Biochemist: The target is a lipoprotein antigen from Erythrobacteraceae, possibly one domain of it: MNMRFVAPLACAAALLSACSSADEPAEEAAPETPAPVLTNSPTPIAAPDGSPLAPGSWSINESASGASATFGQADTDPLVNITCNRESNGLTLSINTPKLGSQAWVIEAGGTAARLDTMSNGEVVPYQVAAIALDAPVFGGFVQPGGTIEMTGPAGEVIRLPTAPGIRRVFEACA

The starting design is a 75-residue minibinder: NQNYNPNGPSGLLIKETKEKVKKGKSSEEIIEELTKKYSELYFDKQGKEYGFDEEDILEYSYVMVVKLVEKFKKQ

In silico complex, binder last:
């Protein structure tokens, strides 16, 4: 007694009618305004000690060769750069300060701090440059929304920057 | 290999140093004039706000103007 399999498949490719009804009741209107209208002029945040946040914004640039985060304003040289070179897998932080030779800077963010040993680039744009490593907890603080990055130089120089979640892309390029 | 704004202090310093060398000004004149100008501009744009010392700015500016003058006189 031999059993024969008969499998009539009559499913045609005409099942495009699945898009006839999309009952997704959970799609409330996205409340995020794409360009929030500032109902009041934004006030620069000034520190209580008279050290205001640096004017400017972060710009993130990504390419096959790596990534960078650059903080500055128009008509100035960039104040701070964070650069990933993918070829060397090297991360650097550069601080625009007019110092020759080596320095030590204290970086504070996200409730932690680190000391960076910096060296002058010796170029027309005055940068103190340090190699950085992502295992230092302070760099997690750079990407937390609504925070502050504080950089203190050896003579009491102070640079305060807003955090930027977009900096994570630079760190990930060299992770 | 520097990121700088061509309309910022460093870009203006580079441009003005090149122009004055091409016009045949003496190195001493260029260094004295542009060291003062660049240090004042840098202090006003950035250094005052962050507590940078004016003497450090002046020293760095001098070293950079000397470097630029030497560079452009070799061209």

Where does it sit?

Structural biologist: Mostly on target loops around D77, P98 and V124, and against the strand carrying V158. Every structure and binding outcome here comes from computation, not experiment.

Biochemist: Is the variant with N5->Y and Y42->I a poorer binder than the start?

Structural biologist: No, it is predicted to be equivalent. Loop position 5 keeps its backbone hydrogen bond to target D77. In helix 2, isoleucine loses tyrosine's hydrogen bond to target N96, but binder Q46 gains one, perhaps compensating.

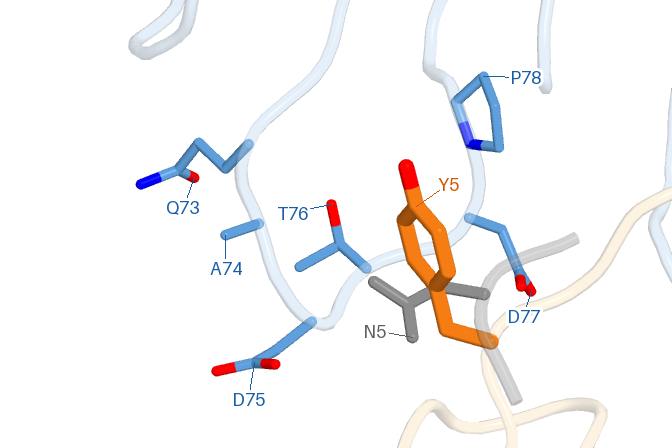
N5->Y near target D75, T76 and D77, with the old side chain gray, the new orange and target residues blue. These views use one predicted model apiece and draw its polar contacts as dashes; the text follows the consensus of the predictions, so the two can differ.

Biochemist: What do E59->N and K71->I do to complex formation?

Structural biologist: They are predicted to favour it, making this the best design so far. In helix 3, position 59 eases off target L100, while I71 brushes target V124, where lysine had no lasting contact. Binder V63 now meets L100, and binder Y60 trades a hydrogen bond with target N121 for one with P126's backbone. Neither mutation can be credited alone.

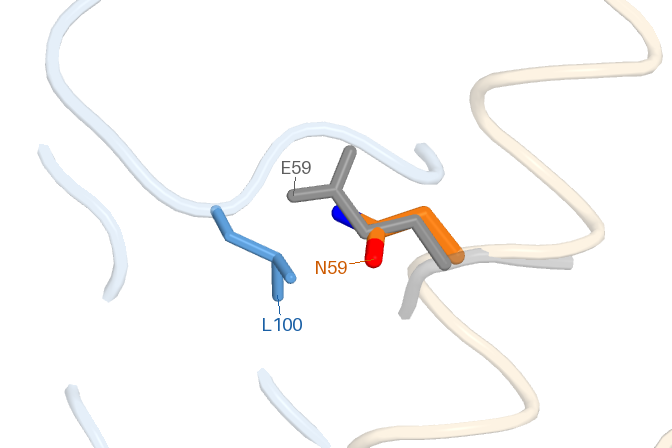
E59->N beside target L100.

Biochemist: With those carried forward, are N5->M and K67->S good or bad for binding?

Structural biologist: Neither, by prediction. Methionine gives up hydrogen bonds to target T76 and D77, and serine in helix 3 loses lysine's contacts with target G122 and V124. Those contacts seem dispensable.

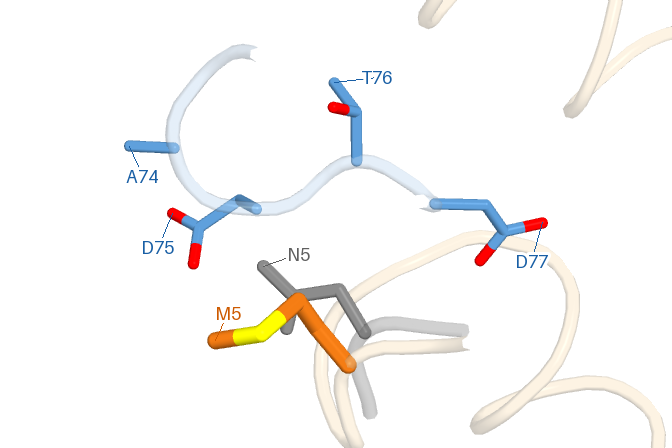
N5->M near target T76 and D77.

Biochemist: How does Y4->F rank against the best design so far?

Structural biologist: Level in predicted binding. Either ring at this loop position rests against target V125, suggesting the hydroxyl adds little.

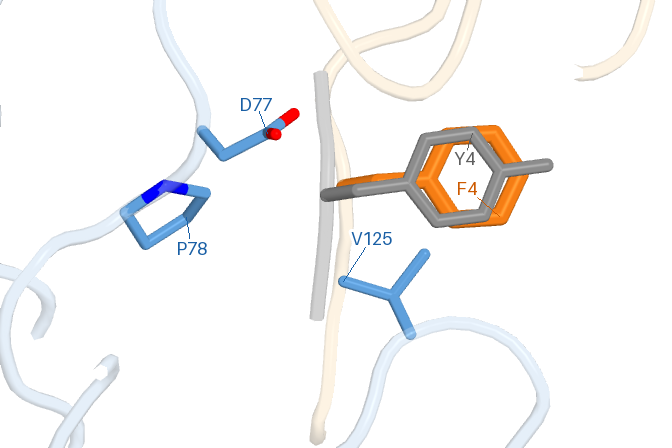
Y4->F near target D77, P78 and V125.

Biochemist: Would the variant with N5->Y and Y42->P bind better or worse?

Structural biologist: Worse, the prediction says. The binder shifts, position 42 loses its hydrogen bond to target N96, and binder residues 5 and 10 lose backbone bonds to target D77. Since N5->Y is tolerated alongside isoleucine, I suspect proline, which can disrupt a helix.

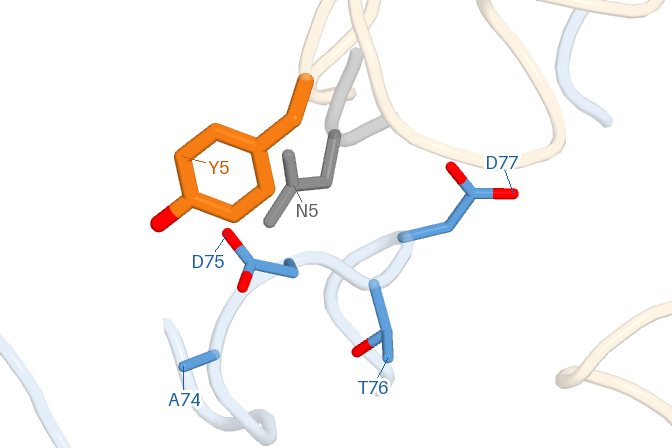
N5->Y near target D75, T76 and D77.

Biochemist: Can Q46->R with Y60->W be regarded as beneficial?

Structural biologist: No, the pair is predicted to be detrimental. Arginine in helix 2 adds hydrogen bonds to target D77 and N96, but tryptophan loses contact with target L100 and the bond to P126's backbone. Binder S10 also loses its backbone bond to D77. Either larger side chain may disturb the fit.

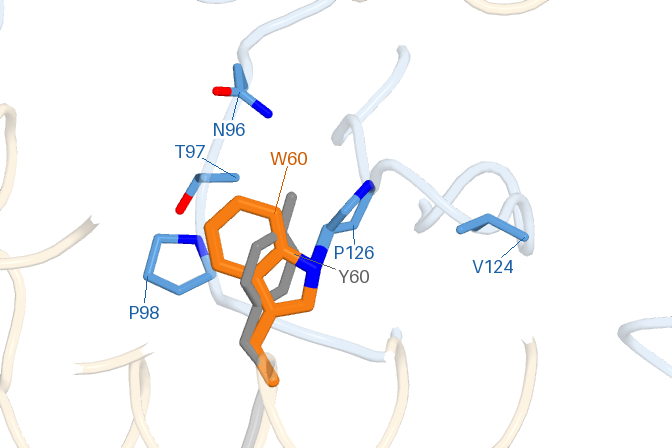
Y60->W near target P98 and P126, with the old binder laid onto the new pose.

Biochemist: Is the variant with G8->D and Q46->N a poorer binder?

Structural biologist: Yes, far poorer in the prediction, with no reliable placement to read contacts from. Beforehand, binder loop residue G8 grazes target D75, T76 and D77, and binder Q46 grazes target D77 and N96. A new aspartate might repel those acids or strain the loop, though Q46->N could contribute.

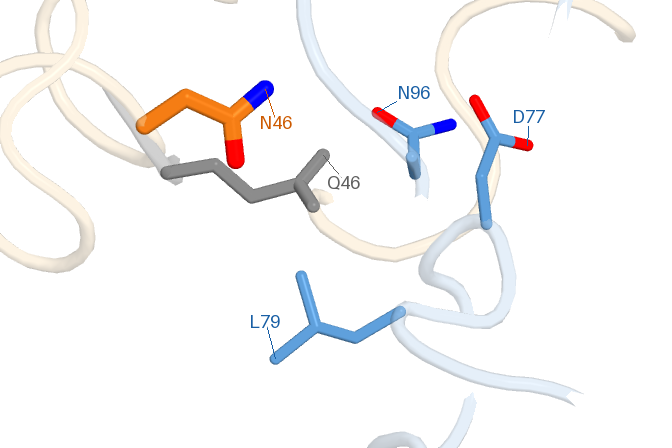
Q46->N near target D77, L79 and N96, with the variant laid onto the earlier design's pose.

Biochemist: What is expected of complex formation with N5->E and S10->D?

Structural biologist: It is predicted to be about unchanged, but the binder sits differently. Both positions lose their hydrogen bonds to target D77, and D10, in helix 1, forms a salt bridge with target R115. Repulsion from D77 may explain the move.

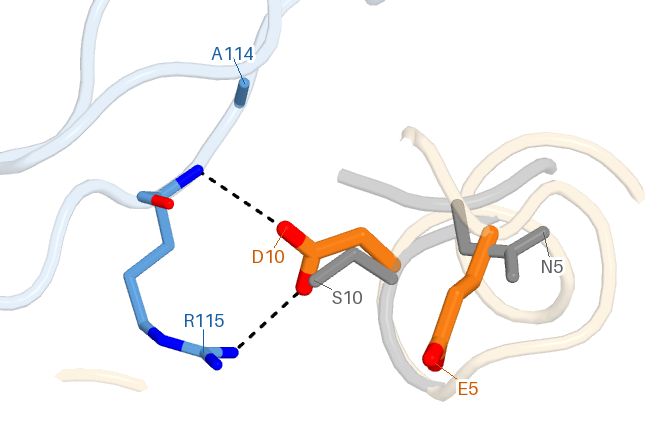
N5->E and S10->D with target A114 and R115, the old binder laid onto the new pose.

Biochemist: Good or bad for binding: N5->S with N59->E?

Structural biologist: Neither, as modelled. Serine keeps the backbone bond to target D77, and the restored glutamate lies against target L100 again. That hints that K71->I matters more in the earlier gain, though N5->S clouds the comparison.

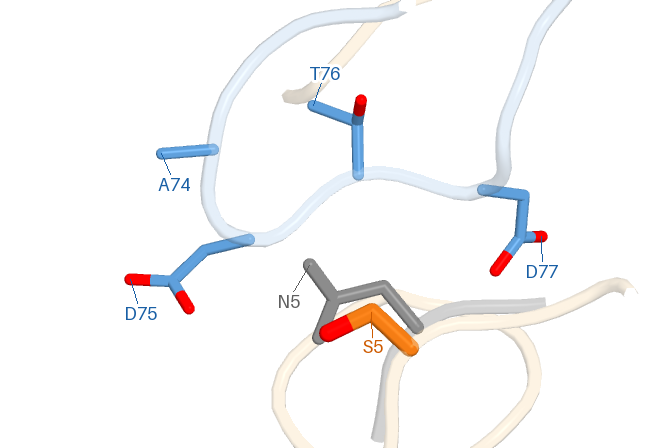
N5->S near target D75, T76 and D77.

Biochemist: Where does M64->I rank?

Structural biologist: Above the best design so far in predicted binding, so it is carried forward. Both side chains reach from helix 3 to target V125 and P126, so the contacts alone don't explain the gain. The stiffer, branched isoleucine may fit this nonpolar patch more snugly.

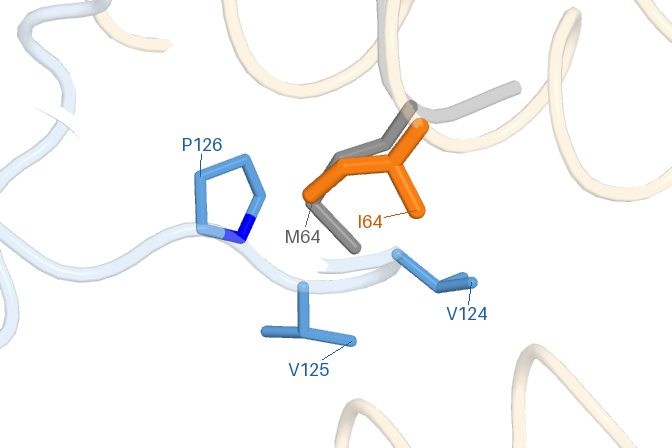
M64->I beside target V124, V125 and P126.

Biochemist: Would the variant with Y4->L and Y60->K bind the target better or worse than the best design so far?

Structural biologist: Neither; it is predicted to bind about the same. Leucine still meets target V125. Lysine retains tyrosine's contacts with target P98, L100 and P126, including the bond to P126's backbone, and adds hydrogen bonds to N96 and T97. However, the binder shifts and loses backbone bonds to target Y127 and D77, possibly cancelling any gain.

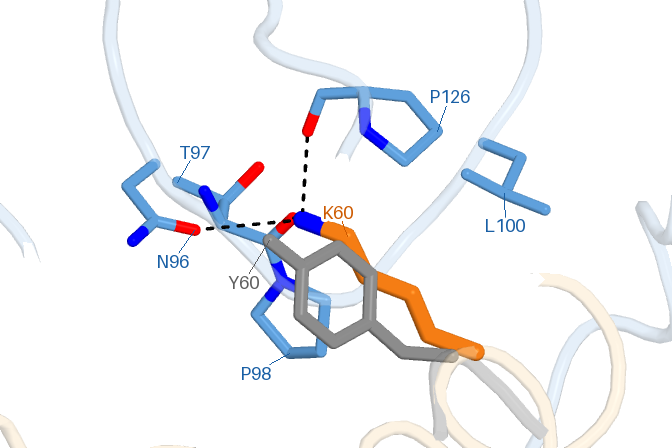
Y60->K near target N96, T97, P98 and P126, with the old binder laid onto the new pose.

Biochemist: Is S10->K with F52->M beneficial for engaging the target?

Structural biologist: No, it is computed to be detrimental. Lysine gains a hydrogen bond to target N96 but loses serine's bonds to D77, while binder Y42 loses its own to N96. Binder loop residue F52 covers target T97, P98 and E157, whereas methionine reaches only P98. Either mutation could be responsible.

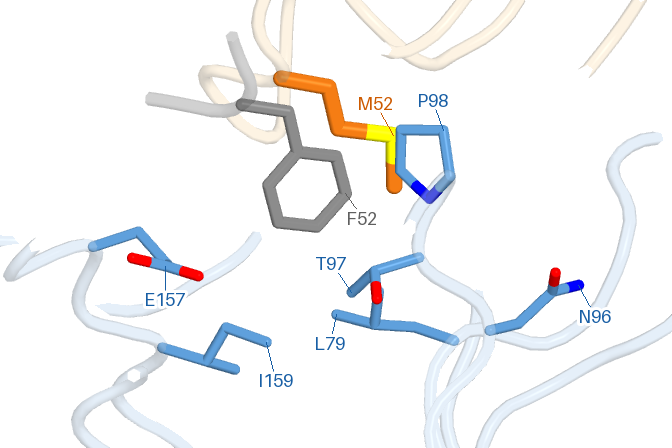
F52->M near target T97, P98 and E157.

Biochemist: Is the I64->L variant a poorer binder?

Structural biologist: Yes, it is predicted to be poorer. Leucine keeps target V125 but loses P126. Since the two side chains are isomers, shape seems to matter here beyond hydrophobicity.

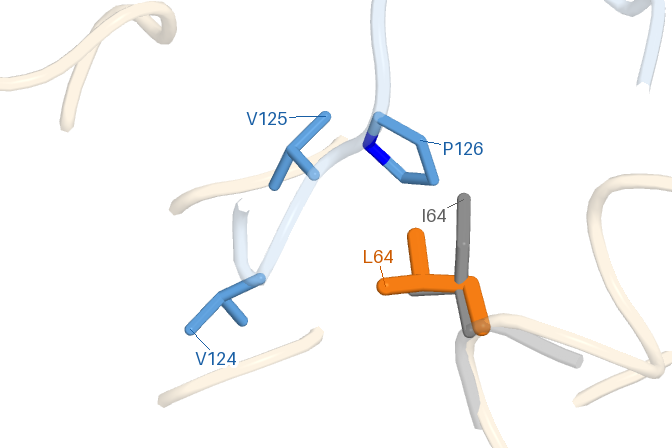
I64->L beside target V124, V125 and P126.

Biochemist: How would E49->R with D56->I affect complex formation?

Structural biologist: They are predicted to leave it much the same. Arginine in helix 2 settles against target P55. Isoleucine in helix 3 keeps target P98 but forfeits the salt bridge to K99. New hydrogen bonds from binder N3 to target N81 and S94 may compensate.

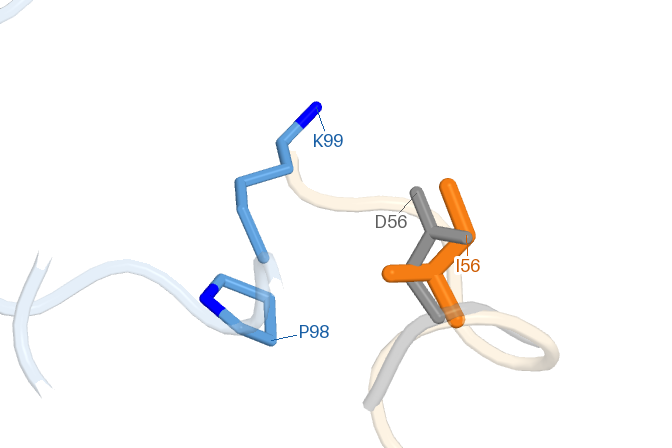
D56->I near target P98 and K99.

Biochemist: Is V66->L good or bad for binding?

Structural biologist: Neither, according to the prediction. This helix 3 position makes no persistent target contact with either side chain.

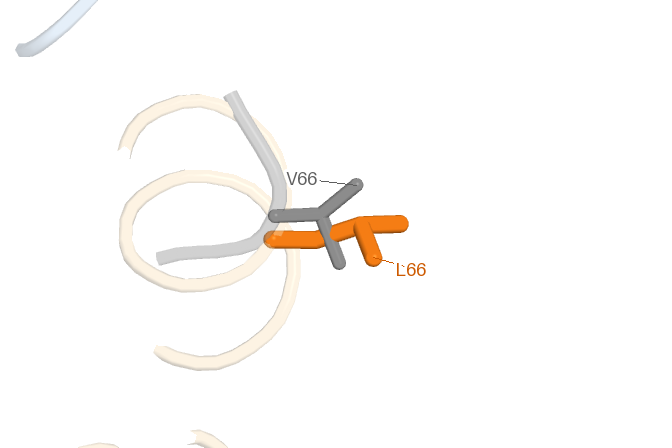
V66->L, with no target residue close enough to draw.

Biochemist: Which design is best overall?

Structural biologist: The one carrying E59->N, K71->I and M64->I, predicted to bind far better than the start, with a confidently modelled interface: NQNYNPNGPSGLLIKETKEKVKKGKSSEEIIEELTKKYSELYFDKQGKEYGFDEEDILNYSYVIVVKLVEIFKKQ

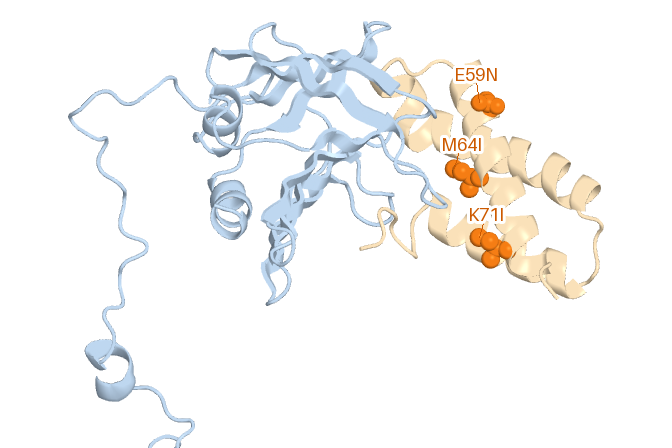
The final complex, target pale blue and binder pale orange, with side chains that differ from the start as orange spheres.

Biochemist: So what does this target want from a binder?

Structural biologist: The predictions favour nonpolar contact with target P98, L100 and V124 through P126. The clearest preference is isoleucine at binder position 64, over methionine or leucine. Position 60 seems to suit a side chain that both covers L100 and hydrogen-bonds to P126's backbone, as tyrosine and lysine do. Binder N59 and I71 are favoured as a pair.

The favoured design also keeps binder S10 bonded to target D77, binder F52's ring against target P98, and binder Y50, never varied, along the target strand at V158. Binder positions 4, 5 and 66 look tolerant.

With less certainty, because these mutations come in pairs, the predictions argue against proline at binder position 42, extra bulk at 46 and 60, lysine at 10 with methionine at 52, and an acid at position 8 beside target D75 and D77.